# Mutating a nanobody against the PilS N-terminal domain

The target is the type 4 secretion system PilS N-terminal domain-containing protein from Enterobacteriaceae. Its binding site combines an N-terminal segment, neighbouring strands and one face of a helix.

Target: MGRAVTVAPASTSGFNNGFTVTYEKVPQDACIQIATQISRTGLTNGITLNSTAHSDGKVTTEEASAQCTADNGSTGTNKLIFTING

Starting nanobody (VHH): QVQLVESGGGLVQPGGSLRLSCVASGFTSDFYILNWFRQAPGKEREFVAGVLAGFGVTYYADSVKGRFTVSRDDAKNTVYLQMNSLKPEDTGVYYCKREDFISDVELWGQGTQVTVSS

This is the structural model for those sequences.
């Protein structure tokens, strides 16, 4: 099985700006819970759920439920992208 | 060299409890994903619960929510799965899988058997 997680630096001009975490192949239940909990931490500057970006890093449970819908839950192909300190 | 070792499985009656351990060695990062999966005979491996370490986030399949709890002891490089109110349908081999963010390491444990039977 391939990796579900990749990390890329958020870099410009050689500065240490932060990084993004991309978490793929996520079951629907996990996608909703991760998105809402990450939102509450205040640690991220942005959260993308599948094709929907939340540039303020805030995701409600209702939004996550509407957006974590790739493959309708059971086998989960949802993709989350978190931006940290960037 | 990196290793993941699961332990804590066994035979237990319905309604009972077990605590599984996933001990990591050789890893150098505090930022990782660790997921628990289980596989019953003749079925596909299925997601049970997980943790996004470094963010303090835990998450659960609906079938185990409220009965299972993931916790960590960072000093021991161990992730636990506390399983309460066990049901026969929880029977299977439980695996931990760890993916480190920075070191690009992905590893499965070899599994621990959990049998819930009267």
């Amino acid at each position: 099985m391939g990796r579900a997680v990749t990390v890329a630096p958020a870099s410009t001009s050689g500065f240490n700006n932060g990084f993004t975490v991309t978490y793929e192949k996520v079951p629907q239940d996990a996608c909703i819970q991760i998105a809402t909990q990450i939102s509450r931490t205040g640690l991220t500057n942005g959260i993308t759920l599948n094709s929907t970006a939340h540039s303020d890093g805030k995701v409600t449970t209702e939004e996550a439920s509407a957006q974590c819908t790739a493959d309708n839950g059971s086998t989960g192909t949802n993709k989350l992208i978190f931006t940290i300190n960037g | 060299q990196v290793q993941l070792v699961e332990s804590g499985g066994g035979l237990v009656q319905p309604g009972g409890s077990l605590r599984l351990s996933c001990v990591a060695s050789g890893f150098t990062s505090d930022f990782y994903i660790l997921n628990w999966f289980r596989q019953a005979p003749g079925k596909e491996r299925e997601f049970v619960a997980g943790v996004l370490a470094g963010f303090g986030v835990t998450y659960y399949a609906d079938s185990v929510k409220g009965r299972f709890t993931v916790s960590r002891d960072d000093a021991k490089n161990t992730v636990y799965l506390q399983m309460n109110s066990l049901k026969p349908e929880d029977t299977g081999v439980y695996y931990c899988k760890r993916e480190d963010f920075i070191s690009d390491v992905e590893l499965w444990g070899q599994g621990t058997q959990v049998t819930v039977s009267s």

Numbering is sequential along each chain, and residues belong to the nanobody unless marked as the target's. All structures and binding outcomes are computed estimates; none has been measured. Each mutant is built on and compared with the reference, the best design so far.

## p.Ile33Tyr + p.Asn35Tyr

In CDR1, Ile33 rests against target Val5 and Tyr23, and Asn35 hydrogen-bonds to that tyrosine. This mutant looks like a far worse binder than the reference in the prediction. It has no reliable placement, perhaps because two added rings crowd target Tyr23.

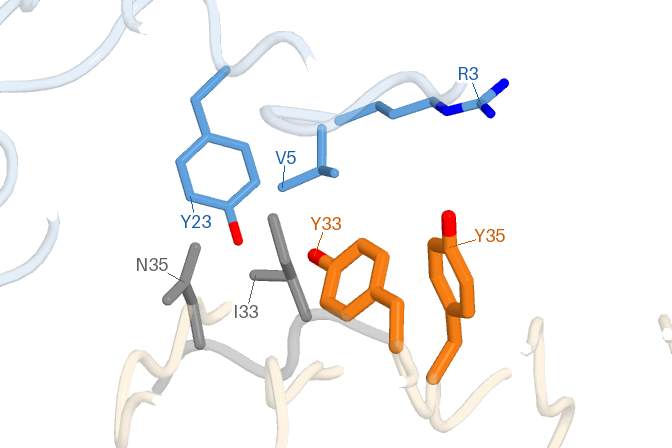
p.Ile33Tyr + p.Asn35Tyr by target Val5 and Tyr23, with old side chains gray, new ones orange and target residues blue. Each close-up shows one of several predicted models, with close polar atoms joined by dashes; the text goes by what most predictions agree on, which may be fewer bonds.

## p.Val57Phe + p.Asp100Tyr

Val57 in CDR2 meets target helix residues Ile34, Gln37 and Ile38; Asp100 in CDR3 makes a backbone hydrogen bond with target Arg3. The thing to know is that this pair greatly weakens the predicted interaction. The pose is uncertain, and either ring could be too bulky.

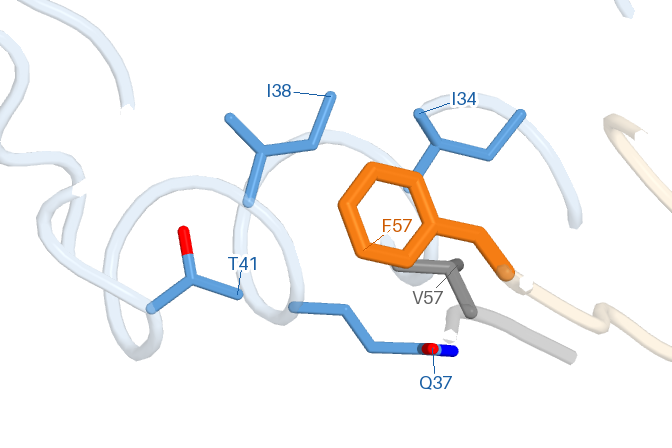
p.Val57Phe by target Ile34, Gln37 and Ile38.

## p.Tyr59Asp + p.Asp100Gly + p.Asp104Glu

Tyr59 hydrogen-bonds to target Tyr23 and covers target Ala30, Gln33 and Ile34. Asp100 bonds to target Arg3, and Asp104 forms a salt bridge with it. The mutant is predicted to underperform the reference badly. No convincing complex emerges; replacing a helix-covering ring with a small charged group is one plausible cause.

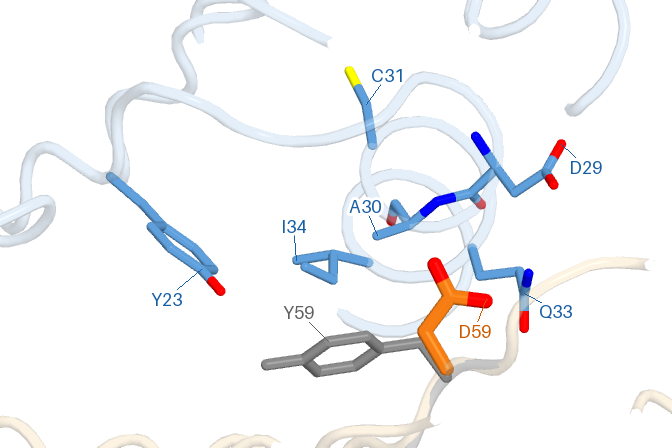
p.Tyr59Asp, laid onto the earlier pose, by target Tyr23, Ala30, Gln33 and Ile34.

## p.Ile33Leu + p.Glu99His + p.Phe101Leu

Ile33 touches target Val5 and Tyr23, and Phe101 target Val5 and Val7. Glu99 lies against target Arg3 and Ala4, hydrogen-bonding to the backbone of target Ala4 and Val5. Our model suggests that these mutations severely hinder recognition. The placement is unreliable, and histidine may be unable to reproduce glutamate's bonds.

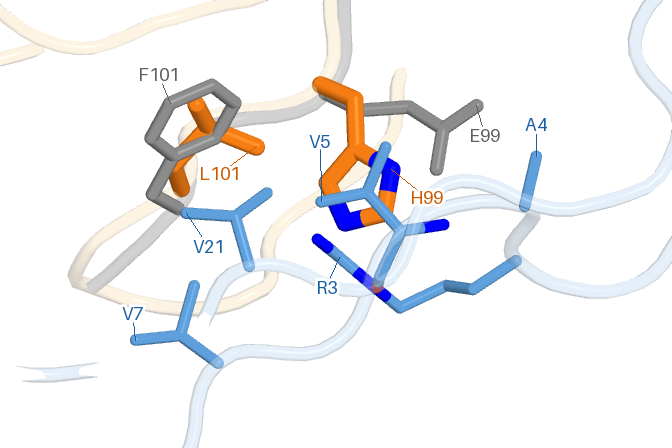
p.Glu99His + p.Phe101Leu, laid onto the earlier pose, by target Arg3, Ala4, Val5 and Val7.

## p.Val57Ile + p.Ile102Asp

Val57 sits on the target helix, while Ile102 in CDR3 has no lasting contact. Predicted binding probably improves, and this mutant becomes the reference. Ile57 touches target Gln37 and Ile38, Asp102 stays free, Glu99 gains contact with target Val5, and the Asp104 salt bridge goes. Isoleucine may fit the helix better, or aspartate may suit an exposed position.

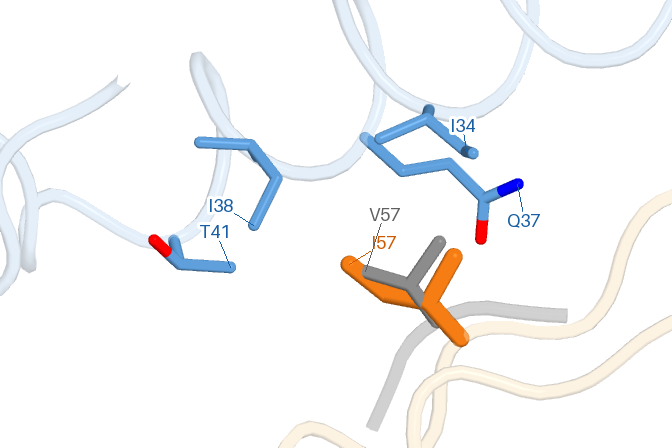
p.Val57Ile by target Ile34, Gln37 and Ile38.

## p.Asp30Ser + p.Gly54Phe + p.Phe101Leu

Asp30 in CDR1 and Gly54 in CDR2 make no consistent contact; Phe101 now touches target Val5, Val7 and Val21. This mutant looks like a better binder in the prediction and becomes the reference. Leu101 keeps target Val5 and Val7, while Ser30 and Phe54 remain unengaged. Leu52 gains target Tyr23 and Phe55 gains target Leu43, so CDR2 may settle more snugly.

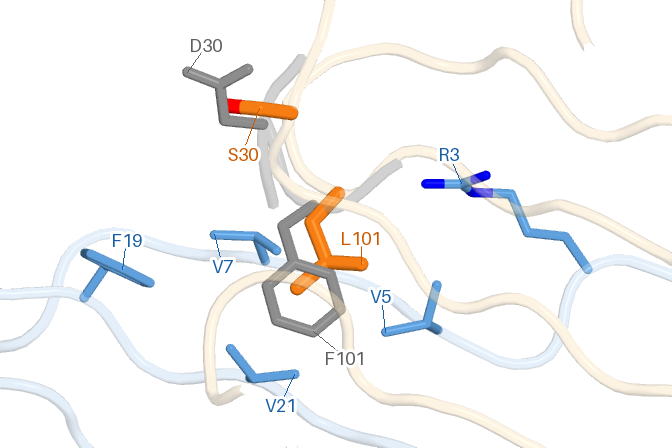
p.Phe101Leu + p.Asp30Ser, shown with target Val5, Val7 and Val21.

## p.Phe54Leu + p.Ile57Leu + p.Ser103Thr

Phe54 is unengaged, Ile57 touches target Gln37 and Ile38, and Ser103 makes a backbone hydrogen bond with target Arg3. Together these mutations weaken the predicted interaction. Leu54 reaches target Phe19, Leu57 keeps the helix contacts, and Thr103 disengages. Leu52 trades target Tyr23 and Ile34 for Phe82, a loss that may outweigh new salt bridges from Glu99 and Asp104 to target Arg3.

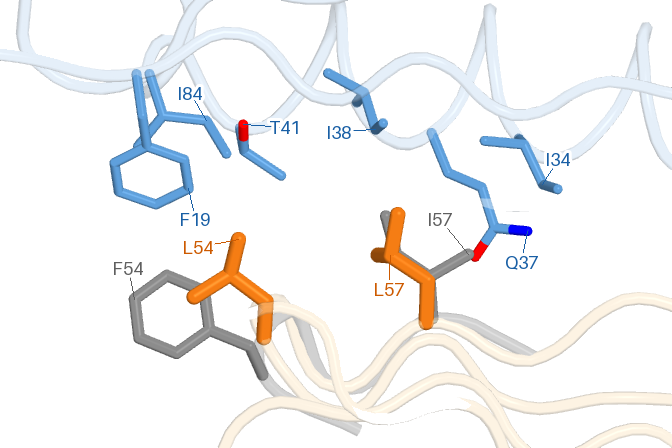
p.Ile57Leu + p.Phe54Leu by target Phe19, Gln37 and Ile38.

## p.Ile33Leu + p.Asp104Gly

Ile33 spans target Val5 and Tyr23, and Asp104 only grazes target Arg3. The mutant is expected to fall far short of the reference. Leu33 retains only target Tyr23, and Gly104 is detached. Leu52 loses target Tyr23 and Ile34, and Phe55 loses target Phe82, suggesting a poorer hydrophobic fit despite new contacts elsewhere.

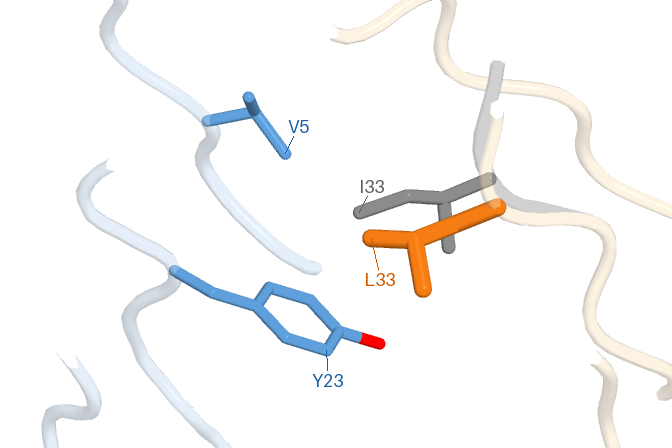
p.Ile33Leu by target Val5 and Tyr23.

## p.Ile57Glu + p.Asp100Asn + p.Ser103Asp

Ile57 leans on target Gln37 and Ile38; Asp100 and Ser103 make backbone hydrogen bonds with target Arg3. Our model suggests that this set strongly hinders recognition. No dependable pose is found, possibly because a carboxylate beside target Ile38 is costly to strip of water.

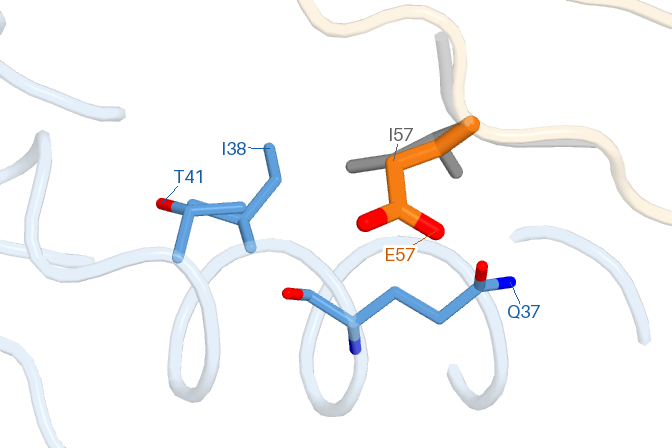
p.Ile57Glu, laid onto the earlier pose, by target Gln37 and Ile38.

## p.Phe55Tyr + p.Tyr59Asp + p.Glu106Tyr

Phe55 nestles among target Ile38, Leu43, Thr44, Phe82 and Ile84. Tyr59 covers the target helix, and Glu106 touches target Arg3. Predicted binding probably deteriorates sharply. The pose is unresolved; a hydroxyl in that largely nonpolar pocket and the loss of the Tyr59 ring are both suspects.

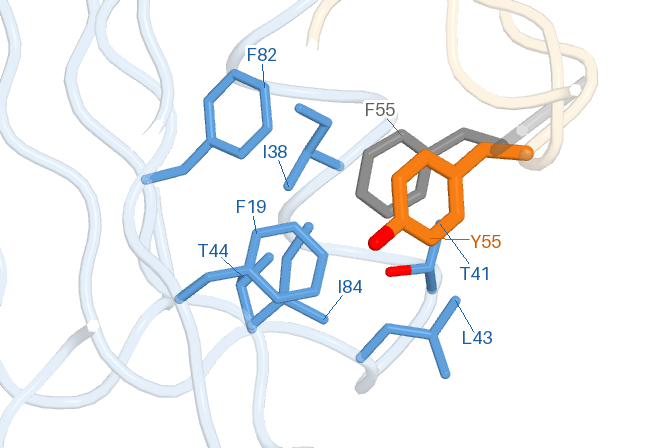
p.Phe55Tyr, laid onto the earlier pose, by target Ile38, Leu43, Phe82 and Ile84.

## p.Ile33Met + p.Ile57Leu + p.Ser103Thr

Ile33 contacts target Val5 and Tyr23, Ile57 the target helix, and Ser103 target Arg3. This mutant looks like a much worse binder than the reference when modelled. Met33 keeps only target Tyr23, Leu57 stays on the helix, and Thr103 lets go. The nanobody shifts, bringing Phe37 to target Thr75 but breaking the Asn35 and Tyr59 hydrogen bonds to target Tyr23, apparently without enough compensation.

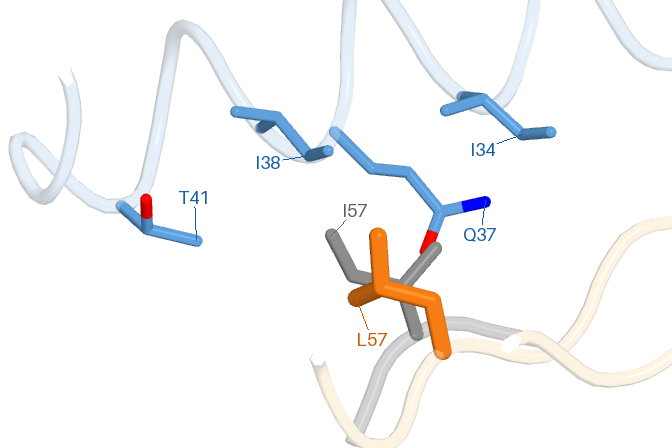
p.Ile57Leu by target Ile34, Gln37 and Ile38.

## p.Ile57Leu + p.Glu99Asp + p.Asp104Gly

Ile57 meets the target helix, Glu99 bonds to the backbone of target Ala4 and Val5, and Asp104 skims target Arg3. The combination greatly weakens the predicted interaction. Positions 57 and 104 keep their contacts, but Asp99 merely touches target Val5, perhaps being too short for glutamate's bonds. Asp100 and Val105 also lose their backbone bonds with target Arg3.

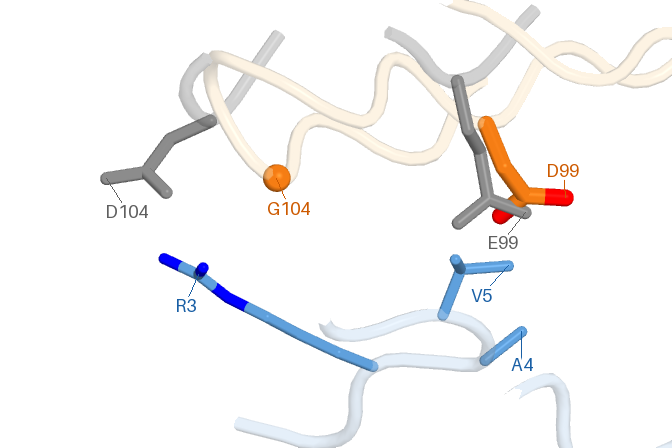
p.Glu99Asp + p.Asp104Gly by target Arg3, Ala4 and Val5.

## p.Leu101Tyr + p.Asp104Gln

Leu101 lies on target Val5 and Val7, and Asp104 brushes target Arg3. The mutant is predicted to underperform the reference. Tyr101 moves to target Thr6 and Val7, Gln104 remains marginal, and Phe31 gains target Val7 and Val21. Both hydrogen bonds to target Tyr23 go, as does Phe55's contact with target Phe82, so the larger ring may unsettle the fit.

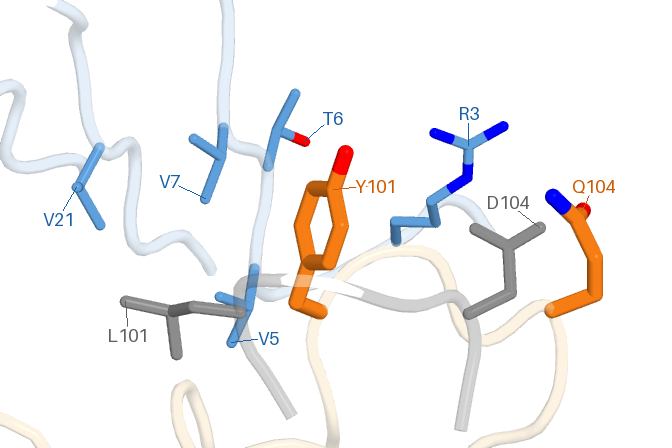
p.Leu101Tyr + p.Asp104Gln by target Arg3, Val5, Thr6 and Val7.

## p.Ile57Val + p.Leu101Phe + p.Asp102Ile

These mutations restore starting residues where Ile57 touches the target helix, Leu101 touches target Val5 and Val7, and Asp102 is free. Our model suggests that they severely hinder recognition. Val57 regains target Ile34, Phe101 keeps both valines, and Ile102 is unengaged. The Asp104 salt bridge returns, but Glu99, Ser103 and Val105 lose their contacts with target Arg3, hinting at a less favorable CDR3 shape.

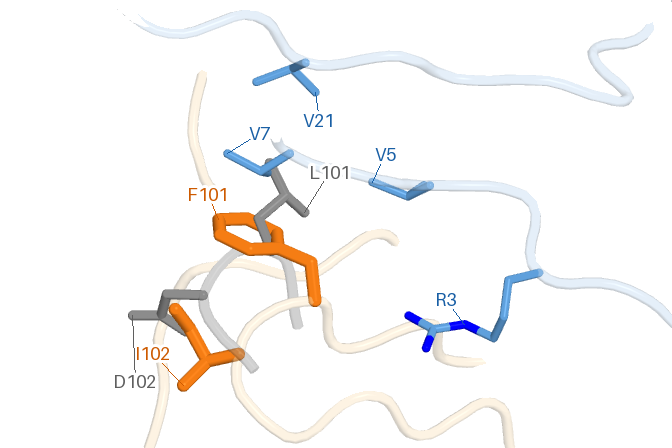
p.Leu101Phe + p.Asp102Ile, shown with target Arg3, Val5 and Val7.

## p.Ile57Leu + p.Asp104Gly + p.Glu106Asp

Ile57 rests on the target helix; Asp104 lightly touches target Arg3, and Glu106 lies against it. Predicted binding probably deteriorates. Leu57 keeps its partners, Gly104 detaches, and Asp106 hardly reaches target Arg3. Asp100, Ser103 and Val105 lose their backbone bonds with that arginine, possibly because glycine loosens the loop.

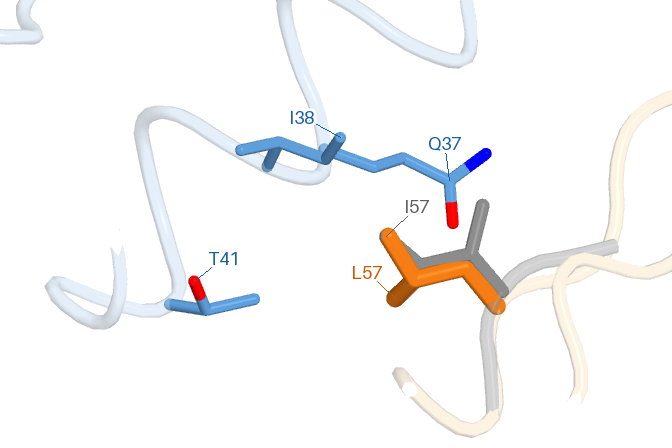
p.Ile57Leu by target Gln37 and Ile38.

## p.Phe31Leu + p.Ile33Val + p.Glu99Asp

Phe31 has no persistent contact, Ile33 touches target Val5 and Tyr23, and Glu99 bonds to the target backbone. This mutant looks like a far worse binder than the reference in the prediction. Leu31 stays free and Val33 keeps both partners. Asp99 again lacks the backbone bonds, while Asp100 and Ser103 release target Arg3, supporting the idea that length matters at position 99.

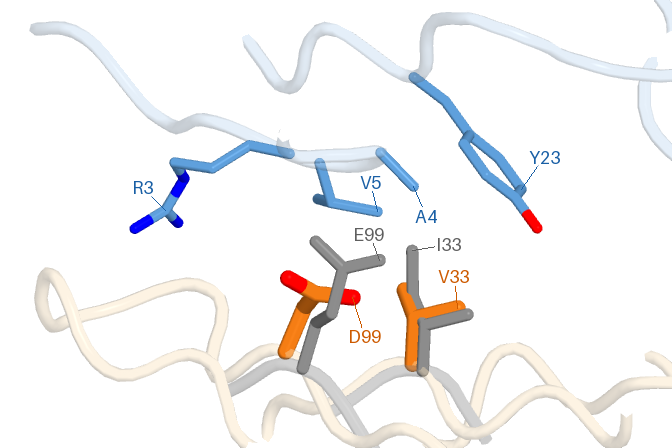
p.Glu99Asp + p.Ile33Val by target Ala4, Val5 and Tyr23.

## p.Ile57Leu + p.Glu99Lys + p.Ser103Thr

Ile57 contacts the target helix, while Glu99 and Ser103 engage the target's N-terminal segment. These mutations greatly weaken the predicted interaction. No trustworthy pose results. Lysine cannot accept glutamate's hydrogen bonds and may repel target Arg3.

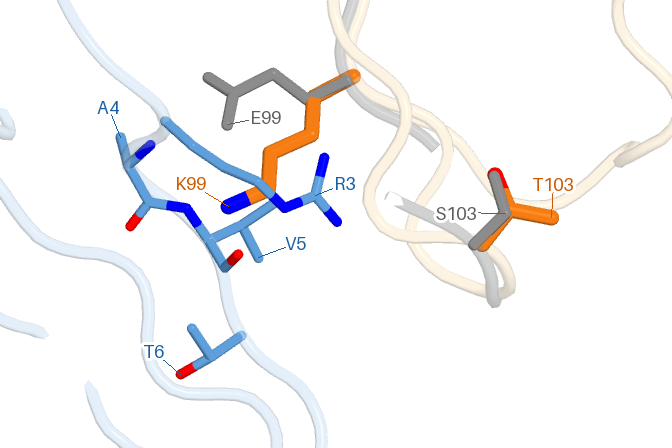
p.Glu99Lys + p.Ser103Thr, laid onto the earlier pose, by target Arg3, Ala4 and Val5.

## p.Ile33Met + p.Ala53Ser + p.Ser103Asp

Ile33 touches target Val5 and Tyr23, Ala53 in CDR2 is unengaged, and Ser103 bonds to target Arg3. The mutant is predicted to outbind the reference and replaces it. Met33 touches target Tyr23 and Val26, Ser53 stays free, and Asp103 grazes target Arg3 and Ala4. The pose shifts, seating Phe31 on target Val5, Val7 and Val21. That burial may repay the lost hydrogen bonds to target Tyr23. Met33 and Asp103 each appeared in a poorer mutant, so context seems to matter.

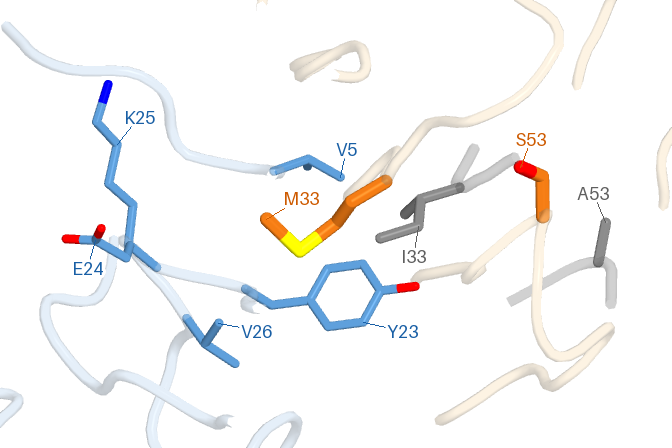
p.Ile33Met + p.Ala53Ser, shown with target Tyr23 and Val26.

## The final design

This last mutant is the best overall, predicted to bind far better than the start through a confidently modelled interface. It carries p.Asp30Ser + p.Ile33Met + p.Ala53Ser + p.Gly54Phe + p.Val57Ile + p.Phe101Leu + p.Ile102Asp + p.Ser103Asp.

Final sequence: QVQLVESGGGLVQPGGSLRLSCVASGFTSSFYMLNWFRQAPGKEREFVAGVLSFFGITYYADSVKGRFTVSRDDAKNTVYLQMNSLKPEDTGVYYCKREDLDDDVELWGQGTQVTVSS

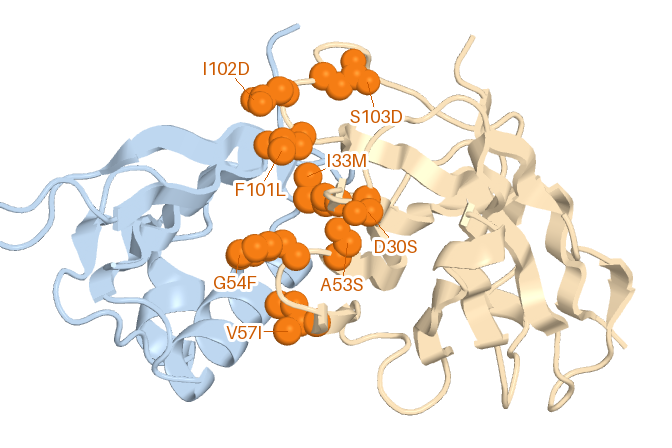
The final complex, with the target pale blue, the nanobody pale orange and side chains that differ from the start as orange spheres.

## What this target wants

The predictions favor broad hydrophobic coverage, although no mutation was tested alone. On the target's strands, Phe31 and Leu101 cover Val5 and Val7. Aromatic Phe54 reaches target Phe19, Val21 and Ile84, and Phe55 sits among target Tyr23, Ile38, Phe82 and Ile84. Flexible, nonpolar Met33 spans target Tyr23 and Val26.

The target helix favors nonpolar Leu52 and Ile57 and the ring of Tyr59, with backbone hydrogen bonds from Thr58 and Tyr60 to target Gln37 and Gln33. In CDR3, Asp102 pairs backbone to backbone with target Val5, and acidic Glu106 forms a salt bridge with target Lys25. Glutamate is favored at 99, though it finally touches only target Ala4.

The predictions argue against mutants with charge at 57 or 59, leucine or phenylalanine at 57, tyrosines at 33 and 35, glycine at 104, or any tested replacement of Glu99. Salt bridges to target Arg3 and hydrogen bonds to target Tyr23 appear dispensable when the hydrophobic surfaces fit well.